The starting design is a 64-residue minibinder against a putative site-specific recombinase from Staphylococcaceae. All structures and binding outcomes described here are computed predictions, and none has been measured experimentally.

Target sequence: MKGVWHMRKIGYARVPYTDQNLDNEITHLLINGCDLVFSEKVNIYSKEQIELKSCLEELKENDILVITDLKALGLTPKQFINFLDHEIISKNFHLEVLNLNINTQNDYGQYFIKVFNMLLESEKVLVQERTSNGLNAAREKGRKGGRPQKIEKSQKQYIKQLYDSDKYTGEEIAQMTGLSRTSIYRIIREIL

Starting binder sequence: MLEPLREFLREFARIFARREYEFRRRGLPLKLPEPEGEAGRRFHREYEELVREARAEFARENGL

A model of the two together, with the target as the first chain:
Amino acid sequence: MKGVWHMRKIGYARVPYTDQNLDNEITHLLINGCDLVFSEKVNIYSKEQIELKSCLEELKENDILVITDLKALGLTPKQFINFLDHEIISKNFHLEVLNLNINTQNDYGQYFIKVFNMLLESEKVLVQERTSNGLNAAREKGRKGGRPQKIEKSQKQYIKQLYDSDKYTGEEIAQMTGLSRTSIYRIIREIL
Amino acid sequence: MLEPLREFLREFARIFARREYEFRRRGLPLKLPEPEGEAGRRFHREYEELVREARAEFARENGL
Repeated sequence: MKGVWHMRKIGYARVPYTDQNLDNEITHLLINGCDLVFSEKVNIYSKEQIELKSCLEELKENDILVITDLKALGLTPKQFINFLDHEIISKNFHLEVLNLNINTQNDYGQYFIKVFNMLLESEKVLVQERTSNGLNAAREKGRKGGRPQKIEKSQKQYIKQLYDSDKYTGEEIAQMTGLSRTSIYRIIREIL
Repeated sequence: MLEPLREFLREFARIFARREYEFRRRGLPLKLPEPEGEAGRRFHREYEELVREARAEFARENGL
């Protein structure tokens, strides 16, 4: 057989400090096809996850990080979005979460990656607007005299992405945004 | 949908609902991405229900 690529499943287990049987979690990951398992107990004196860091450093392109439960990562939902982007997707790794039946390689996992990317991009828009626009000053004017005001590059890029998805017409985008149809088509025609 | 997955997705739906409101105040749309395939459509519909619940929750908490 020529040129067989091997994708590894690398397991990570993290159990509460009081859990006496980390071996059960390791065995569970091995039974589910992991080639290697990193493991640690929650440290009540430090939030560092030394074994998670080692596990991430072991991963290579196309490897799959396998965990039983999202709680193993110890992340809030917002932290998880950033983790997925910076540690998994950007490095061309994959993630499988056994108790949720989530796998970033299948159709429903790909859908959630799209949702997470949309949330990340939307946050960039708000951060840029806050720093460049001074919303209170524009609201205090309350006048059309500031219209059309400068539409930020990130807002234009977002509107163009909506149009390029082929799911919305320029007119629909205008209705959704409250901008004029003329402004939307101008944005769509701009080179960004 | 398993209850742990539903609770996980509720947290993201809450993030989306707040972000959607912030975008609407600025005249910008925020839409969920389009699913692909039958499985993707099924999850999209279930997630939309969680988003609808999160919108109502956000509105009540913020007097909207």

The binder has two helices joined by a loop. Its first helix lays Leu5, Phe8, Leu9, Phe12 and Phe16 along a largely hydrophobic target surface, while Arg19 and Arg26 form salt bridges with target Glu123 and Glu129. In the loop, the backbones of Pro29 and Pro33 hydrogen-bond to target Tyr158 and Tyr111. The second helix rests on target Tyr108, Tyr111, Phe112 and Val115.

Each variant is ranked against the best design so far. All swaps are in the binder, and every residue numbered above 64 belongs to the target.

## Round 1

Gly27→Asp and Leu30→Arg alter the loop, where Gly27 has no lasting target contact and Leu30 rests on target Met118. The predicted binding call is a large loss, and neither swap is kept. The variant cannot be placed reliably, so contacts offer no explanation. Charging a hydrophobic contact or losing glycine's backbone freedom could be responsible.

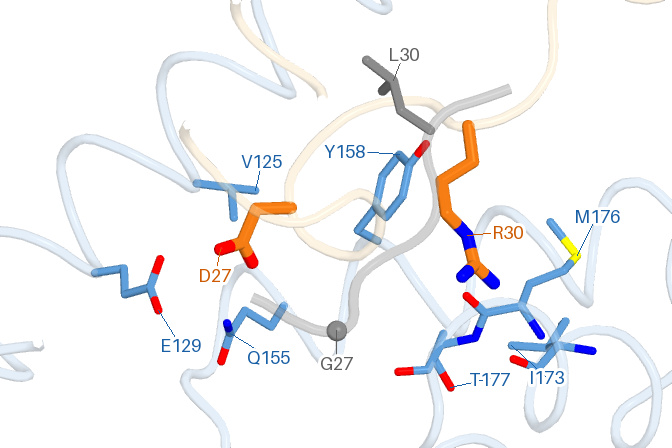
Gly27→Asp and Leu30→Arg are overlaid on the earlier pose near target Glu129 and Tyr158, with old side chains gray, new ones orange and target residues blue. Each close-up shows one of several predicted models, with close polar atoms joined by dashes; the text follows the consensus of the predictions, so the two can differ.

## Round 2

Glu11→Ala changes a contact with target Pro77, and Phe23→Arg replaces a ring lying against Ser122, Val125, Leu126 and Tyr158. The pair is predicted to destabilize the complex and is dropped. Ala11 still touches Pro77, but Arg23 retains only Ser122, suggesting that lost hydrophobic packing at position 23 is the main cost.

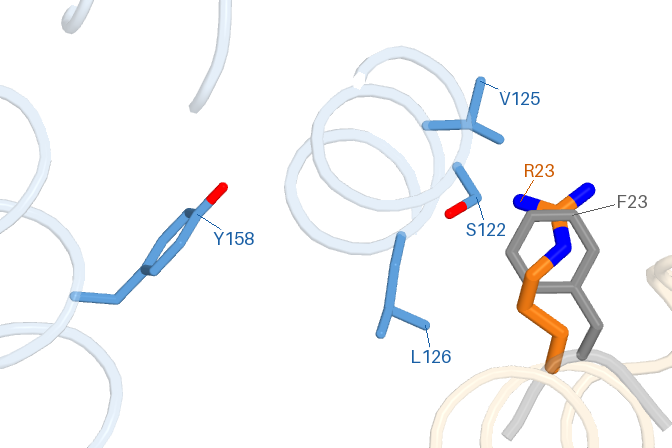
Phe23→Arg is shown with target Ser122, Val125, Leu126 and Tyr158.

## Round 3

Leu5→Tyr accompanies Pro33→Trp. Leu5 contacts target Leu100 and Ile102, while Pro33 sits against Tyr111, Lys114 and Val115. The result is a far worse predicted binder, which is set aside. The pose shifts: Tyr5 meets Ile102, Tyr108 and Phe112, and Trp33 moves to Met118, losing the backbone hydrogen bond to Tyr111. Proline may be needed to shape the loop, although neither swap is isolated.

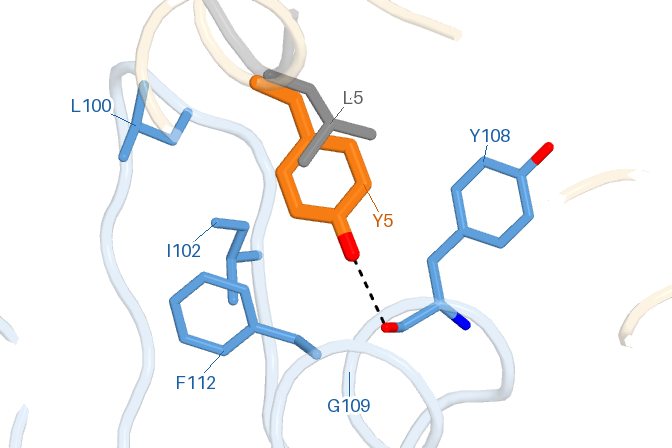
Leu5→Tyr is shown near target Leu100, Ile102 and Phe112, with the old binder overlaid on the new pose.

## Round 4

Phe12→His replaces a ring touching target Pro77, Phe80, Ile81 and Phe116, and Leu32→Tyr changes a residue that grazes Tyr111 and Met118. Predicted engagement likely remains steady, so the starting design stays. His12 contacts Phe116 and Leu119, and Tyr32 only brushes Tyr111. Added packing by binder Leu5 and Leu9 may offset the contacts lost.

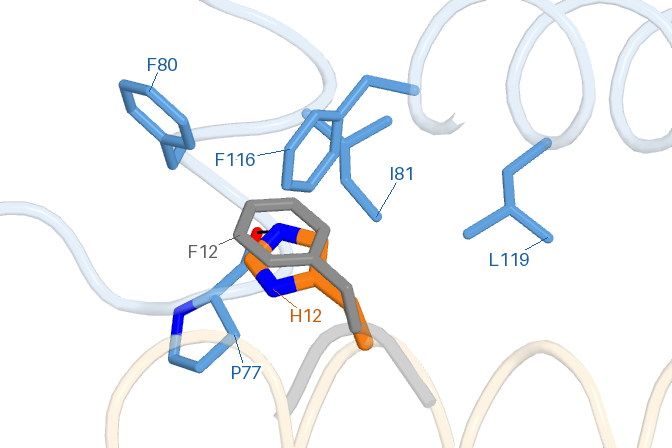
Phe12→His is shown among target Pro77, Phe80, Ile81, Phe116 and Leu119.

## Round 5

Leu9→Tyr alters a contact with target Phe112, and Pro33→Ile removes the proline beside Tyr111, Lys114 and Val115. Under these swaps, predicted binding is far worse, and both are discarded. No dependable pose emerges. Tyrosine may crowd the interface, or isoleucine may fail to hold the loop as proline does.

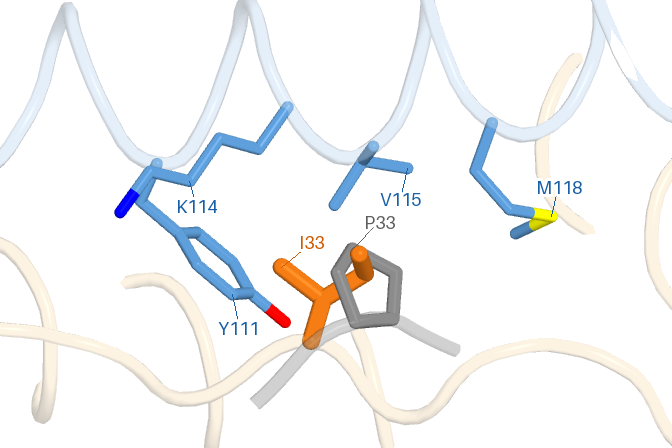
Pro33→Ile is shown with target Tyr111, Lys114, Val115 and Met118.

## Round 6

Gly27→Tyr fills a position without steady target contact, while Pro33→Phe again replaces the proline on target Tyr111. The computed binding call is a large loss, and the pair is dropped. The pose is too uncertain to assign contacts. Different hydrophobic replacements for Pro33 now share this outcome, which hints that its constrained backbone matters.

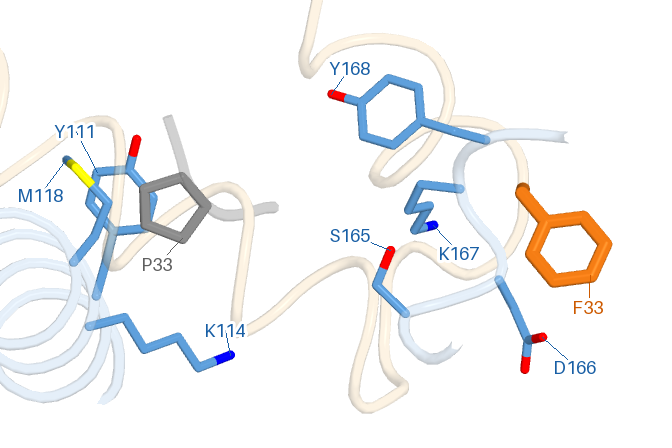
Pro33→Phe is overlaid on the earlier pose near target Tyr111, Lys114 and Met118.

## Round 7

Leu9→Met comes with Arg19→His. Leu9 touches target Phe112, while Arg19 hydrogen-bonds to Ser122 and the Leu119 backbone, pairs with Glu123 and contacts Leu126. The swaps are predicted to stabilize the complex, making this the best design so far. Met9 reaches Phe112, Val115 and Phe116, and His19 hydrogen-bonds to Ser122 and Glu123 without the salt bridge. Flexible methionine may fill the hydrophobic surface better, though either swap could contribute.

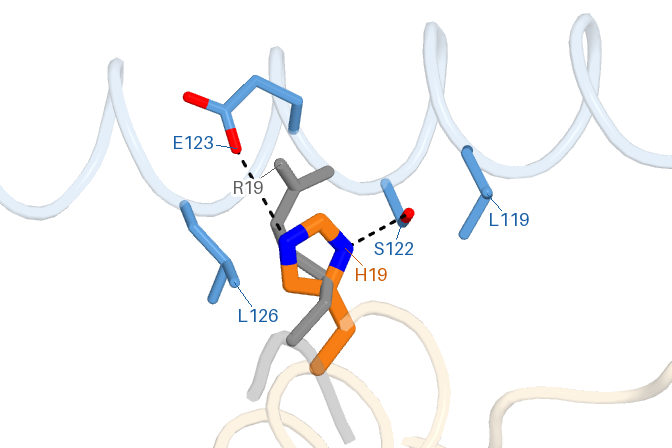
Arg19→His is shown with target Leu119, Ser122, Glu123 and Leu126.

## Round 8

His19→Leu removes the side chain bonded to target Ser122 and Glu123, and Phe23→Tyr modifies the ring on Ser122, Val125 and Leu126. The prediction is no real change in binding, and neither swap is retained. Leu19 lies against Leu119 and Glu123. Tyr23 keeps its packing, reaches Tyr168 and hydrogen-bonds to the Ser122 backbone, perhaps compensating for the lost histidine bonds.

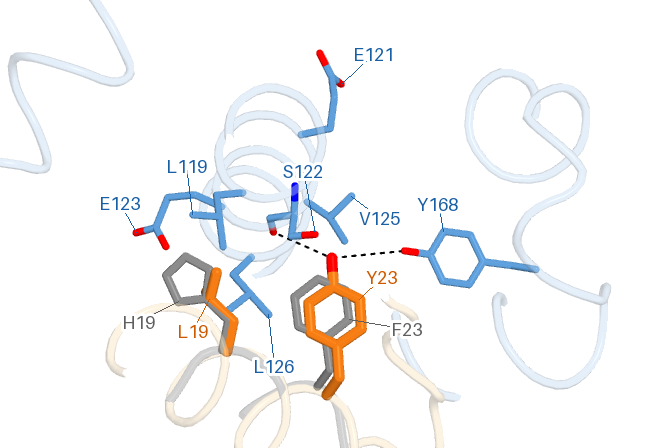
His19→Leu and Phe23→Tyr are shown near target Ser122, Glu123 and Tyr168, with the old binder overlaid on the new pose.

## Round 9

Glu34→Pro changes a residue whose backbone bonds to target Lys114, and His44→Lys replaces a hydrogen-bond partner of Tyr111. Modelled engagement likely holds steady, and the pair is not adopted. Pro34 meets Glu172, Gln175 and Met176, while Lys44 touches Tyr111 without bonding. New loop contacts may balance the lost hydrogen bonds.

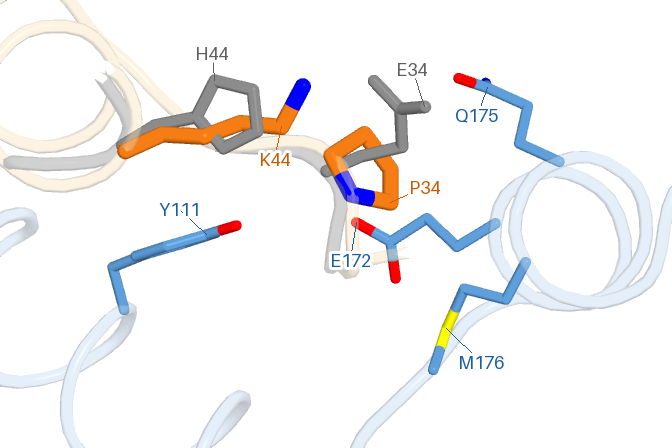
Glu34→Pro and His44→Lys are shown near target Tyr111, Gln175 and Met176, with the old binder overlaid on the new pose.

## Round 10

Phe8→Leu shrinks a residue touching target Leu70, Phe80 and Phe112. Glu36→His removes a charge paired with Lys114 but close to the like-charged Asp107. Under these swaps, predicted binding is essentially unaffected, and neither is kept. Leu8 retains only Phe112, and His36 rests on Asp107. Relief of repulsion may offset the lost packing and salt bridge.

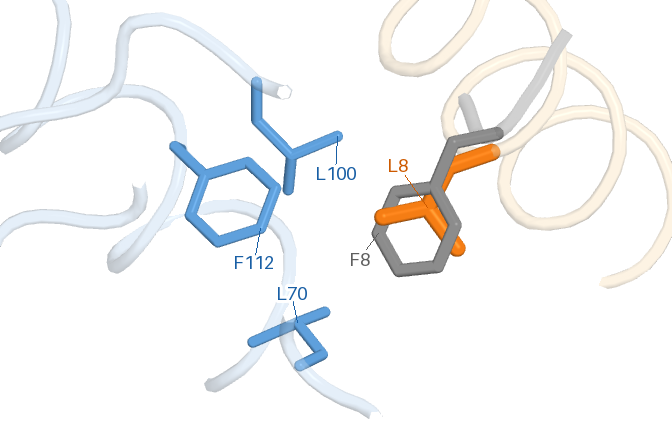
Phe8→Leu is shown near target Leu70, Leu100 and Phe112, with the old binder overlaid on the new pose.

## Round 11

Leu2→Asn changes a contact with target Leu100, and Phe16→Tyr adds a hydroxyl to the ring on Met118 and Leu119. The predicted binding call is a gain, and both swaps enter the best design so far. Asn2 keeps Leu100 and hydrogen-bonds to the Asn99 backbone, while Tyr16 packs as before. The new bond is a plausible contributor, but its effect is not isolated.

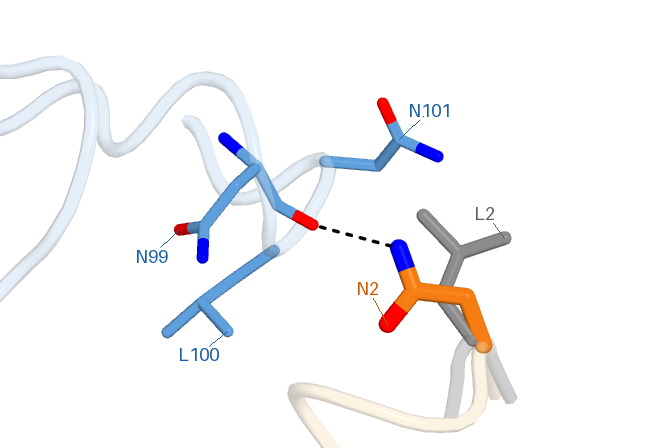
Leu2→Asn is shown near target Asn99, Leu100 and Asn101, with the old binder overlaid on the new pose.

## Round 12

Phe23→Trp enlarges the ring on target Ser122, Val125, Leu126 and Tyr158, and Glu34→Ala removes a side chain now salt-bridged to Lys167. The pair leaves the modelled complex about as stable and is not carried forward. Trp23 hydrogen-bonds to Ser122 but loses Tyr158, as does binder Pro29. Ala34 preserves the backbone bond to Lys114, which may matter more than the charge.

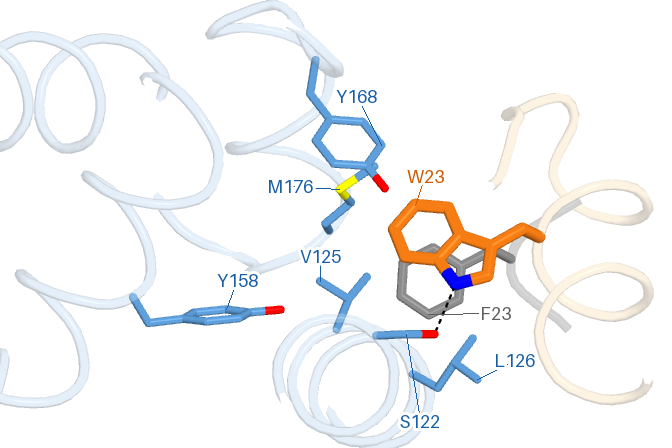
Phe23→Trp is shown with target Ser122, Val125, Leu126 and Tyr158.

## Round 13

Glu34→Asp shortens the partner of target Lys114 and Lys167, and Glu36→Met replaces a residue now only skimming Asp107 and Lys114. No appreciable change in binding is predicted, and neither swap is kept. Asp34 preserves both backbone bond and salt bridge, and Met36 stays peripheral, which probably explains the tolerance.

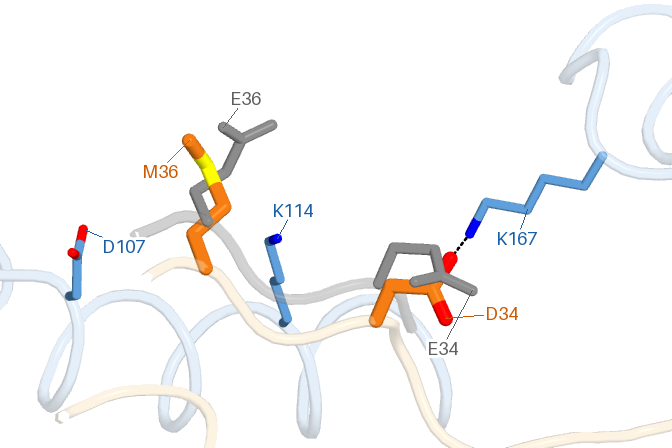
Glu34→Asp and Glu36→Met are shown with target Asp107, Lys114 and Lys167.

## Round 14

Phe23→Leu removes the ring spanning target Ser122, Val125, Leu126 and Tyr158, while Ala39→Glu alters a contact with Tyr108. Predicted engagement likely stays level, and the swaps are set aside. Leu23 touches only Leu126, and Glu39 still meets Tyr108. Compared with arginine in round 2, this suggests that hydrophobic contact with Leu126 may suffice at position 23.

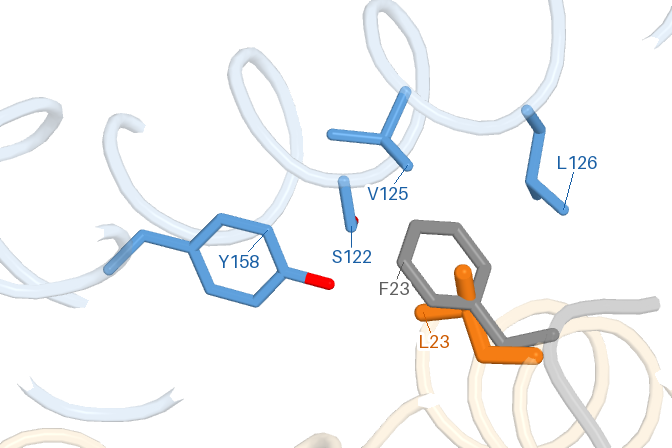
Phe23→Leu is shown with target Ser122, Val125, Leu126 and Tyr158.

## Round 15

Leu5→Phe enlarges a residue now touching target Leu100, Ile102, Tyr108 and Phe112, and Ala39→Val adds branching beside Tyr108. Under these swaps, predicted binding is far worse, and both are dropped. Each new residue keeps the same partners, but binder Asn2, Phe8 and Met9 lose packing. Crowding or valine's poor fit to a helix may contribute, though contacts hardly explain so large a loss.

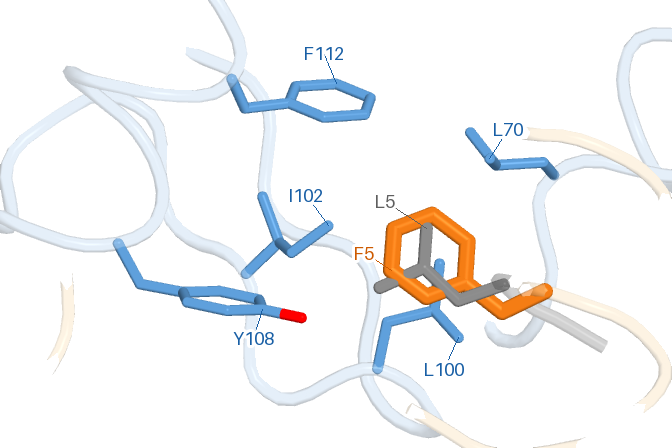
Leu5→Phe is shown near target Leu100, Ile102, Tyr108 and Phe112, with the old binder overlaid on the new pose.

## Round 16

Leu5→Ile reshapes the same leucine contact, and Phe43→Arg replaces a ring against target Tyr108, Tyr111 and Phe112. The computed binding call is a large loss, and neither swap is retained. Ile5 touches only Asn99 and Leu100, while Arg43 keeps its neighbors and hydrogen-bonds to Tyr108. Reduced packing at position 5 and a charge among hydrophobic residues are both plausible costs.

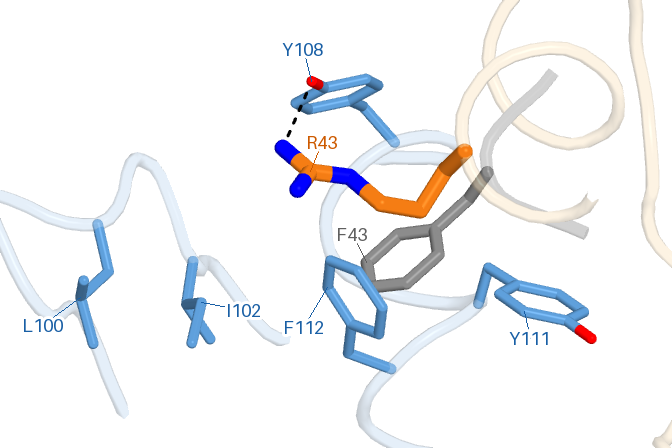
Phe43→Arg is shown with target Tyr108, Tyr111 and Phe112.

## Round 17

Leu5→Phe is paired with Phe12→Ala. Leu5 contacts target Leu100, Ile102, Tyr108 and Phe112, and Phe12 touches Pro77, Ile81, Phe116 and Leu119. The pair is predicted to stabilize the complex and becomes part of the best design so far. Phe5 exchanges Tyr108 for Leu70, Ala12 retains Phe116, and binder Phe8 gains Thr76 and Pro77. Given round 15, a smaller residue 12 may make room for Phe5 by letting Phe8 move, although the absence of Val39 could also matter.

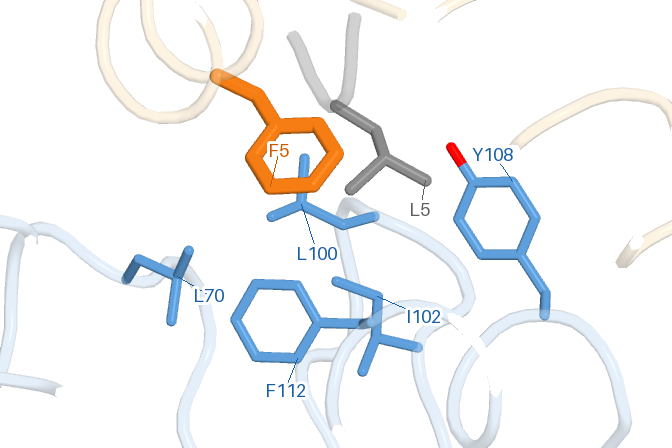
Leu5→Phe is shown with target Leu70, Leu100, Ile102 and Phe112.

## Round 18

Tyr16→Arg replaces the ring on target Met118 and Leu119, and Gly37→Tyr changes a residue in marginal contact with Asp107. Predicted binding is about the same, and the swaps are not adopted. Arg16 merely grazes Leu119, while Tyr37 meets Asp107 through packing and a backbone hydrogen bond, possibly offsetting that loss.

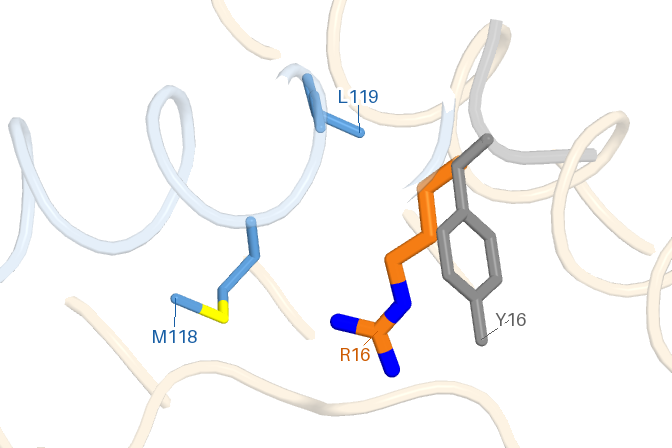
Tyr16→Arg is shown with target Met118 and Leu119.

## Final design and target preferences

The overall best is the round 17 design: MNEPFREFMREAARIYARHEYEFRRRGLPLKLPEPEGEAGRRFHREYEELVREARAEFARENGL

It carries Leu2→Asn, Leu5→Phe, Leu9→Met, Phe12→Ala, Phe16→Tyr and Arg19→His. Its interface is confidently modelled, and its predicted binding is far better than that of the start.

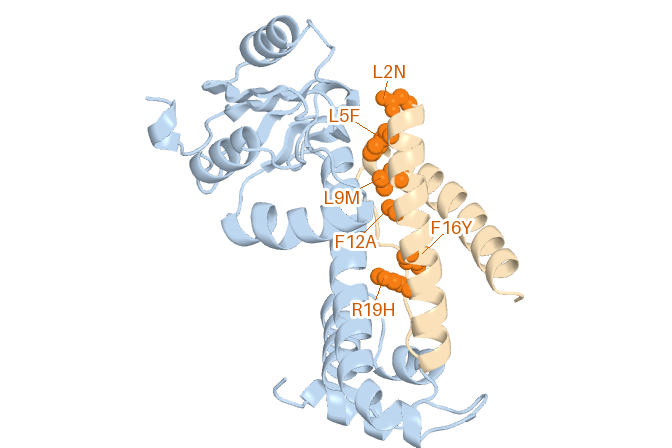
The final complex shows the target in pale blue and the binder in pale orange, with side chains that differ from the start as orange spheres.

The predictions favor a fitted hydrophobic face on the binder's first helix, with Phe5, Phe8 and Met9 covering target Leu70, Leu100, Phe112 and Phe116 alongside a small residue 12. Bulk seems best judged jointly, since Phe5 appears in both a gain and a large loss. Position 23 suits an aromatic or leucine against target Leu126. His19 bonds to target Ser122, though positions 16 and 19 tolerate other chemistry in the pairs tried, as do 34 and 36. Asn2 loses its hydrogen bond in the final design, so that bond appears dispensable.

The predictions also favor keeping binder Pro33 against target Tyr111, Phe43 among the target's aromatics, and Gly27 and Leu30 in the loop. Because all swaps come in pairs, individual blame remains an inference. The changes to avoid on this evidence are replacing Pro33 or Gly27, placing arginine at 23, 30 or 43, and, more tentatively, introducing Tyr5, Ile5, Tyr9 or Val39.